Biochemist: The target is the molybdopterin synthase sulfur carrier subunit from Acidobacteriota: MRVQVLFFGVLRDLVGRASETLELDEDATVADVLEHYQSRIPKIREMLPSLALSVNQHYSGPGAVLGNGDEVALLPPVSGGACR

The starting nanobody, numbered sequentially, is: QVQLQESGGGLVQAGGSLRLSCAASGGTFTDYNMGWFRQAPGKEREFVAASDWSGKISYYADSVRGRFTISRDNAKNTVYLEMNSLKPEDTAVYYCAALRVTSPDLLAESEYSFWGQGTQVTVSS

The two are predicted to dock like this:
């Protein structure tokens, strides 16, 4: 199945692209996508606890199963606890 | 140090199917993402498909998407390219290549460190 992955903020710089088109096995999850990118770019592994994930513009967890044509966004952490 | 050997090339009629195999020896196979490239006579070598180390994530050139399928068998240290609905424009030498998993771009020919010798695929009309 085919999914599009979108990168925002620092992730665009680390991956070098704003988006990529992946082919995945049936029953692939957001976690499978994350594992792929952390293997390529070890710094992403350090960010994983802080990343927000969305599928088709809805926040999702890493266990979400993907379907054909889905759009996965990797959202870097926002300033939450720093001043204000 | 990984060494790659392609097999399965040959002559096939348009609309036919062919499966290429690439056996890896030496090194640790799961340290590598695997790719297929091809070079037609008089043209530059171009990306065809890539499989990540786990075999769960694949990339395809637009010209082959929906017709070709890359897969890998980590137990056999082998990557495959199943080619269906073959067209005369698919005629080329097909190369298997290996890219370290920490390299950032599976589509970039220059990132691939190890290459096979190539296998000829000829699609007749």
């Amino acid at each position: 199945m085919r999914v599009q992955v979108l990168f925002f903020g620092v992730l665009r710089d680390l991956v070098g692209r704003a988006s990529e088109t992946l082919e995945l096995d049936e029953d692939a999850t957001v976690a499978d996508v994350l594992e792929h990118y952390q293997s390529r770019i070890p710094k992403i592994r350090e960010m994983l606890p802080s990343l927000a994930l969305s599928v088709n513009q809805h926040y999702s967890g890493p266990g979400a199963v993907l379907g054909n044509g889905d759009e996965v966004a990797l959202l870097p952490p926002v300033s939450g606890g720093a001043c204000r | 140090q990984v060494q790659l050997q392609e097999s399965g090339g040959g002559l096939v009629q348009a609309g036919g199917s062919l499966r290429l195999s690439c056996a890896a020896s030496g090194g640790t196979f799961t340290d590598y993402n695997m790719g297929w490239f091809r070079q037609a006579p008089g043209k530059e070598r171009e990306f065809v498909a890539a499989s990540d180390w786990s075999g769960k994530i694949s990339y395809y050139a637009d010209s082959v998407r929906g017709r070709f399928t890359i897969s890998r068998d980590n137990a056999k240290n082998t990557v495959y390219l199943e080619m269906n609905s073959l067209k005369p424009e698919d005629t080329a030498v097909y190369y298997c290549a290996a890219l370290r998993v920490t390299s950032p771009d599976l589509l970039a020919e220059s990132e691939y460190s190890f290459w096979g010798q190539g296998t000829q695929v000829t699609v007749s009309s």

Structural biologist: Every structure and outcome here is computed by prediction, not measured.

Biochemist: Binder I57 rests against target L22, L24 and H36, while A108 has no steady contact. What is the net effect of I57->V/A108->V?

Structural biologist: A predicted gain in binding, making this the running best. V57 keeps those partners and V108 grazes target R17. Binder P104 gains target I41, while K56 loses its salt bridge to target D32. Neither mutation can be credited alone.

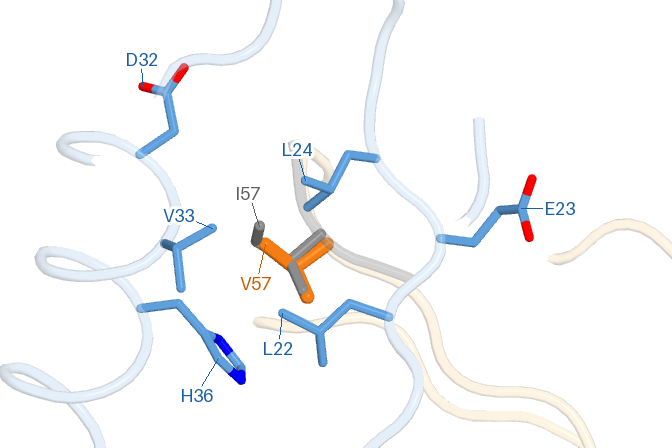
I57->V near target L22, L24 and H36, with the old side chain gray, the new orange and the target blue. The close-ups each come from a single predicted structure, whose polar contacts are dashed; some don't hold up in repeat predictions, and the text doesn't count them.

Biochemist: Binder Y59, in CDR2, hydrogen-bonds to target E20, H36 and R40; T102, in CDR3, brushes target S39, R40 and P42. Is binding diminished by Y59->V/T102->D?

Structural biologist: No, predicted binding is enhanced, and both mutations carry forward. V59 only skims target T21 and L22, while D102 settles against target P42. The tyrosine's hydrogen bonds appear dispensable.

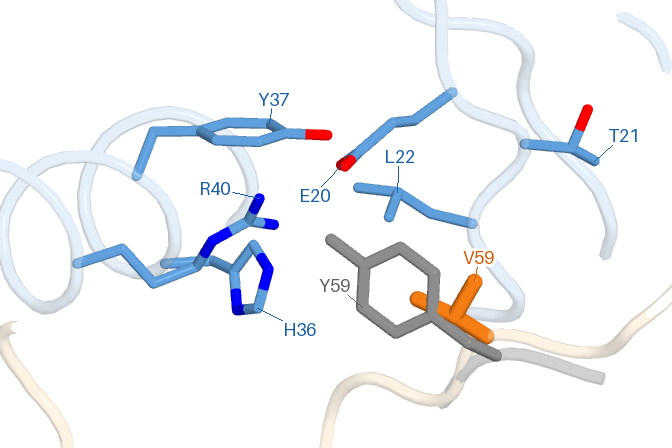
Y59->V near target E20, T21, L22, H36 and R40.

Biochemist: Binder K56 lightly touches target E23, L24 and D25, as V59 does T21 and L22. Does K56->R/V59->Y reduce affinity?

Structural biologist: Yes, predicted affinity drops sharply. No reliable binding pose emerges, so contacts cannot explain why.

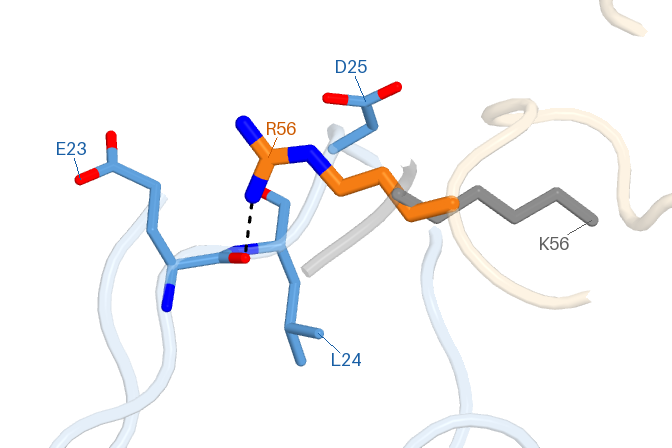
K56->R near target E23, L24 and D25.

Biochemist: Binder W53 grazes target E35 and S39, and L107 leans on target R17. After W53->Y/L107->Y, does the binder attach better?

Structural biologist: Yes, it is predicted to, and this mutant becomes the running best. Y53 hydrogen-bonds to target E35 and rests on S39; Y107 lies against target R17 and E20, hydrogen-bonding to the latter. Tyrosine plausibly suits both sites by offering a ring for packing and a hydroxyl for a carboxylate.

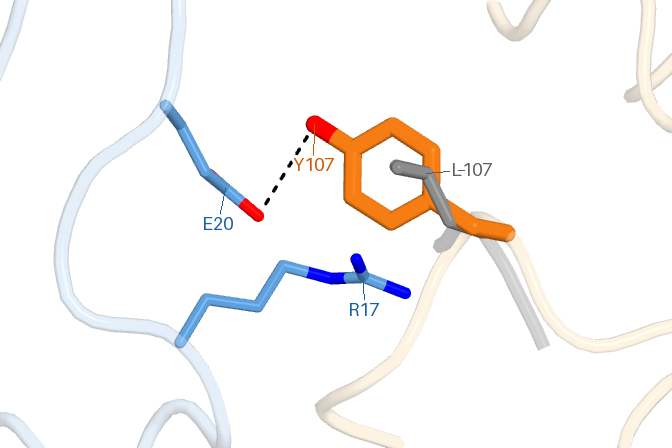
L107->Y beside target R17 and E20.

Biochemist: Binder D105 forms a salt bridge with target R17, which Y107 also contacts. Does D105->E/Y107->W make the binder stick better?

Structural biologist: No, modelled binding worsens. E105 merely brushes target V15 and G16, and W107 meets target G16 and R17. Losing the salt bridge and the hydrogen bond to target E20 probably hurts, although charge and aromatic character are preserved.

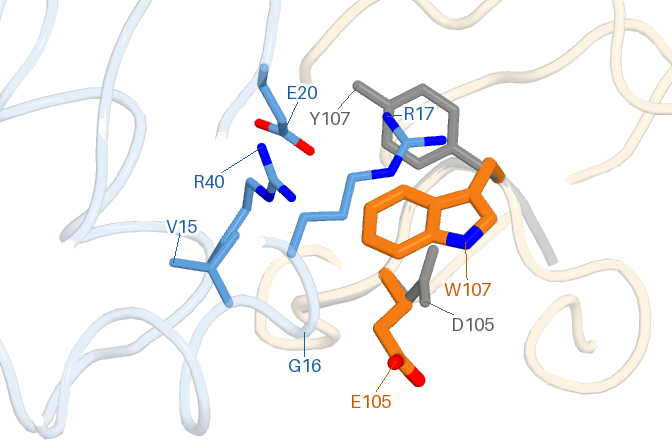
D105->E/Y107->W near target V15, G16, R17 and E20.

Biochemist: Binder D52 hydrogen-bonds to target H36; P104 touches target I41 and makes a backbone hydrogen bond with R40. Does D52->I/P104->G help?

Structural biologist: No, predicted binding is far worse. I52 touches target H36 without the hydrogen bond, and G104 scarcely reaches target R40. Lost bonds and a floppier loop may outweigh binder D102's new bonds to target S39 and R45.

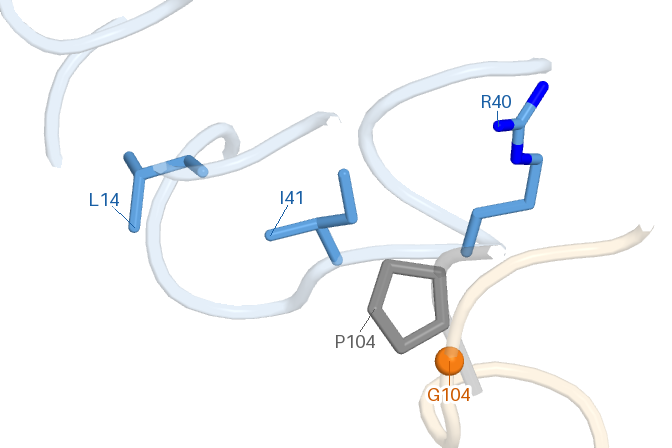
P104->G near target L14, R40 and I41.

Biochemist: Binder V101 sits against target S39, and Y107 against target R17 and E20. What is the net effect of V101->S/Y107->T?

Structural biologist: A large predicted loss. S101 gains backbone hydrogen bonds with target S39 and R40, and T107 bonds to target R17, but these apparently cannot replace the lost packing and the bond to E20.

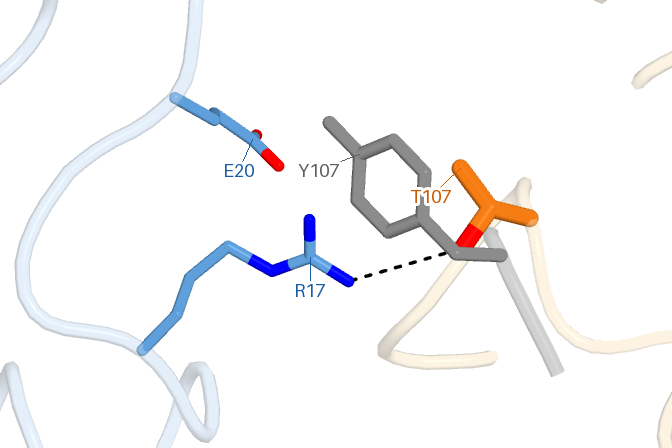
Y107->T beside target R17 and E20.

Biochemist: Binder Y53 hydrogen-bonds to target E35, and V108 grazes target R17. Is binding diminished by Y53->W/V108->P?

Structural biologist: No, it is predicted to stay about level, and the running best stands. W53 just brushes target S39, P108 still grazes target R17, and binder V59 gains contact with target E20. The bond to E35 seems dispensable, unless the other changes compensate.

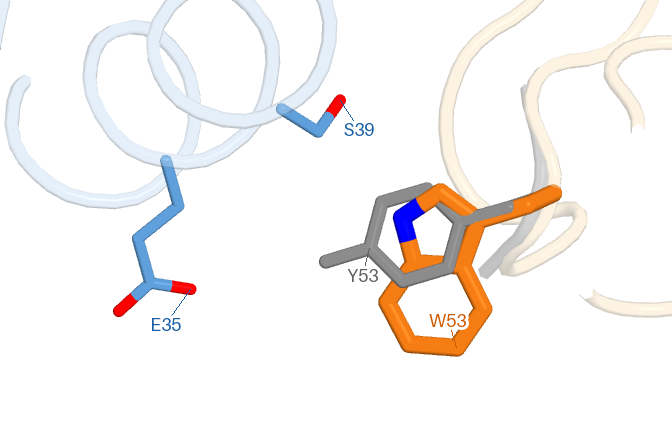
Y53->W beside target E35 and S39.

Biochemist: Binder D102 rests on target P42, and L106 on target R40. Does D102->W/L106->I reduce affinity?

Structural biologist: Yes, computed affinity falls steeply. Both contacts persist, and W102 adds a backbone hydrogen bond with target S39, so the contacts leave this loss unexplained.

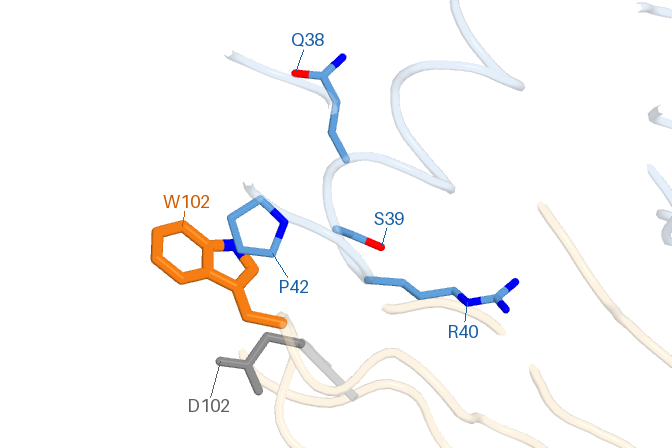
D102->W near target S39, R40 and P42.

Biochemist: Binder N33, in CDR1, skims target R40, while S58 pairs backbone to backbone with target E23. After N33->S/S58->L, does the binder attach better?

Structural biologist: No, it is expected to attach less well. S33 has no steady contact, and L58 keeps the backbone bond. So small a contact change offers no clear cause.

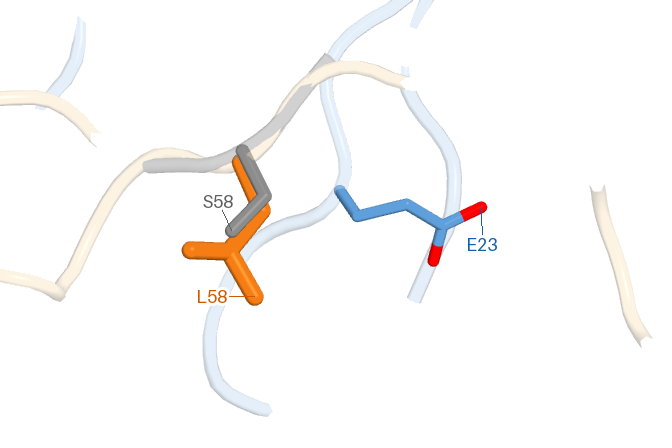
S58->L beside target E23.

Biochemist: Binder V59 brushes target T21 and L22, and D105 pairs with target R17. Does V59->P/D105->Y make it stick better?

Structural biologist: No, predicted binding is much worse, with no trustworthy pose. Proline might distort the binder strand beside target E23, and tyrosine lacks the charge for a salt bridge.

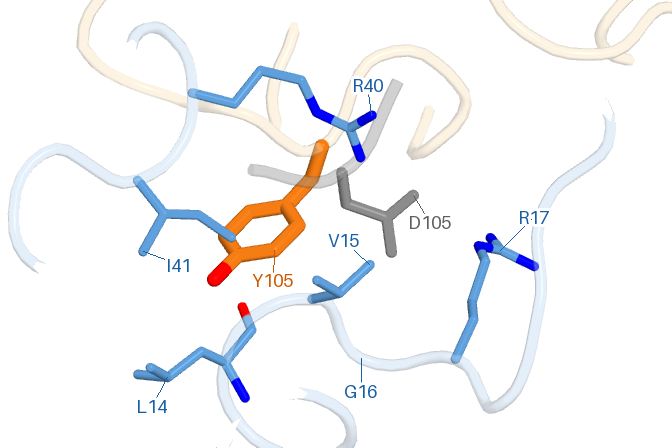
D105->Y overlaid on the running best's pose, near target V15, R17 and R40.

Biochemist: Binder D52 hydrogen-bonds to target H36, and Y107 to target E20. Does D52->E/Y107->Q improve binding?

Structural biologist: No, it is predicted to bind far worse, and the binder cannot be placed reliably. The longer acid may fit poorly, while glutamine gives up the ring's packing surface.

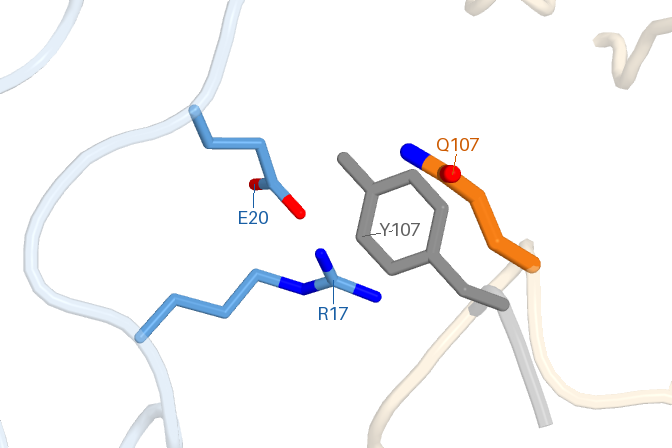
Y107->Q beside target R17 and E20.

Biochemist: Binder Y53 engages target E35 and S39, and L106 leans on target R40. What is the net effect of Y53->S/L106->V?

Structural biologist: A large loss in modelled binding. S53 hardly reaches target S39, though V106 still meets target R40 and binder V101 gains a backbone bond there. Both side chains shrink, so they may fill the interface less well.

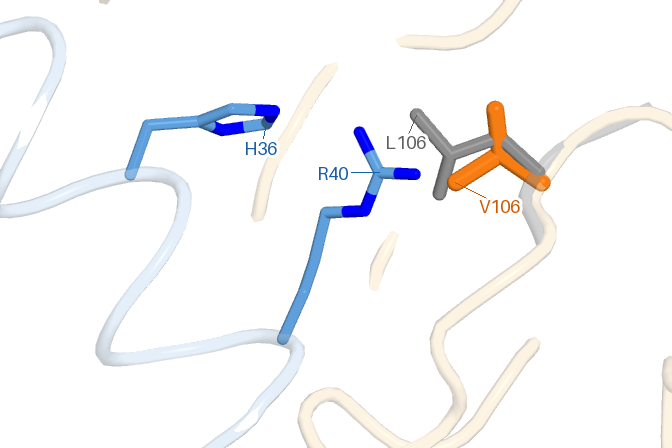
L106->V near target H36 and R40.

Biochemist: Binder D52 bonds to target H36, and D105 to target R17. Is binding diminished by D52->S/D105->S?

Structural biologist: Yes, predicted binding is diminished. S52 only grazes target H36, and S105 target R40. Serine is probably too short, and lacks the charge, to reproduce the aspartates' interactions.

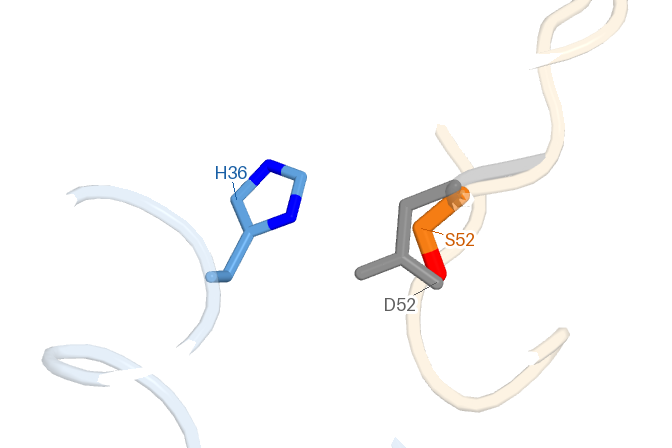
D52->S beside target H36.

Biochemist: Binder D52 and Y53 hydrogen-bond to the target helix at H36 and E35. Does D52->S/Y53->R reduce affinity?

Structural biologist: Yes, predicted affinity falls greatly. S52 and R53 retain only glancing contact with target H36 and S39, and binder D102 leaves target P42. That suggests a looser hold along the helix.

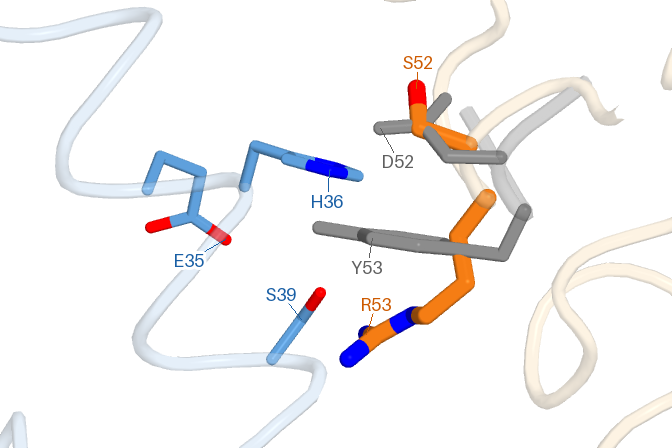
D52->S/Y53->R near target E35, H36 and S39.

Biochemist: Binder S58 pairs with the backbone of target E23, and V59 skims target T21 and L22. After S58->Y/V59->Q, does the binder attach better?

Structural biologist: No, it is predicted to attach far less well. Y58 keeps the backbone bond and hydrogen-bonds to target D25, Q59 bonds to target E20, and salt bridges form elsewhere, while binder R65 leaves target T21. These mostly added contacts do not explain the loss.

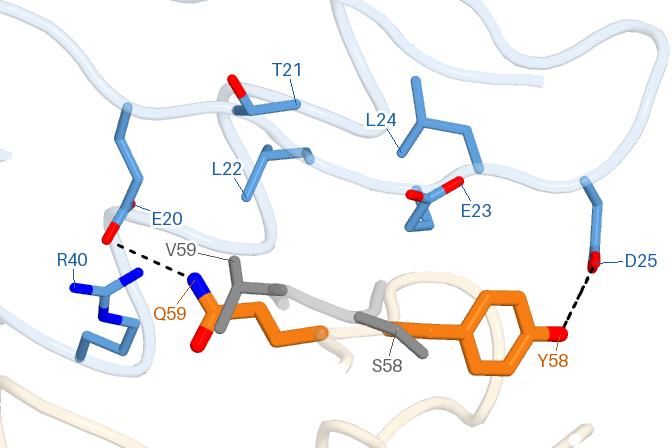
S58->Y/V59->Q near target E20, T21, E23 and D25.

Biochemist: Which design is best overall?

Structural biologist: The mutant carrying W53->Y/I57->V/Y59->V/T102->D/L107->Y/A108->V, predicted to bind far better than the start, with a confidently modelled interface: QVQLQESGGGLVQAGGSLRLSCAASGGTFTDYNMGWFRQAPGKEREFVAASDYSGKVSVYADSVRGRFTISRDNAKNTVYLEMNSLKPEDTAVYYCAALRVDSPDLYVESEYSFWGQGTQVTVSS

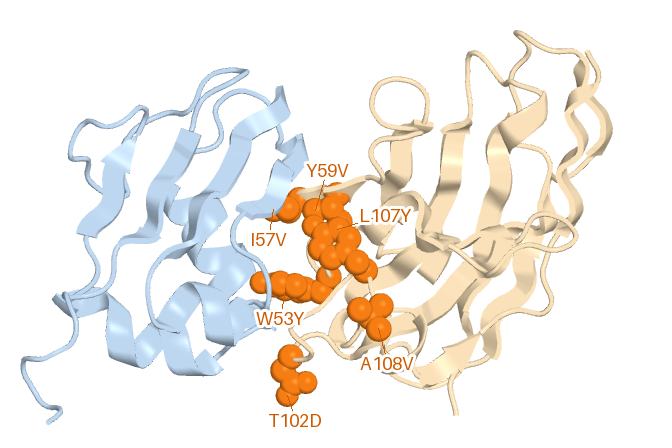
The final complex, with the target pale blue, the binder pale orange and the mutated side chains as orange spheres.

Biochemist: What does this target want from a binder?

Structural biologist: The predictions favor a CDR2 spanning the target's helix and strand. Binder D52 offers a short acid to target H36, an aromatic residue at 53 sits by target S39, and V57 makes hydrophobic contact with target L22 and L24. Small S58 pairs with the backbone of target E23, beside a compact V59. Framework Y60 and R65 add packing on the target's strands.

In CDR3, they favor V101, D102, P104 and L106 against target S39 through P42, aspartate at 105 for target R17, and tyrosine at 107 for target R17 and E20.

They disfavor mutants that replace D52, D105 or Y107, even conservatively, enlarge 58 or 59, or remove the ring at 53. Extra hydrogen bonds alone do not ensure better predicted binding. Because the mutations come in pairs, each single-position preference remains an inference.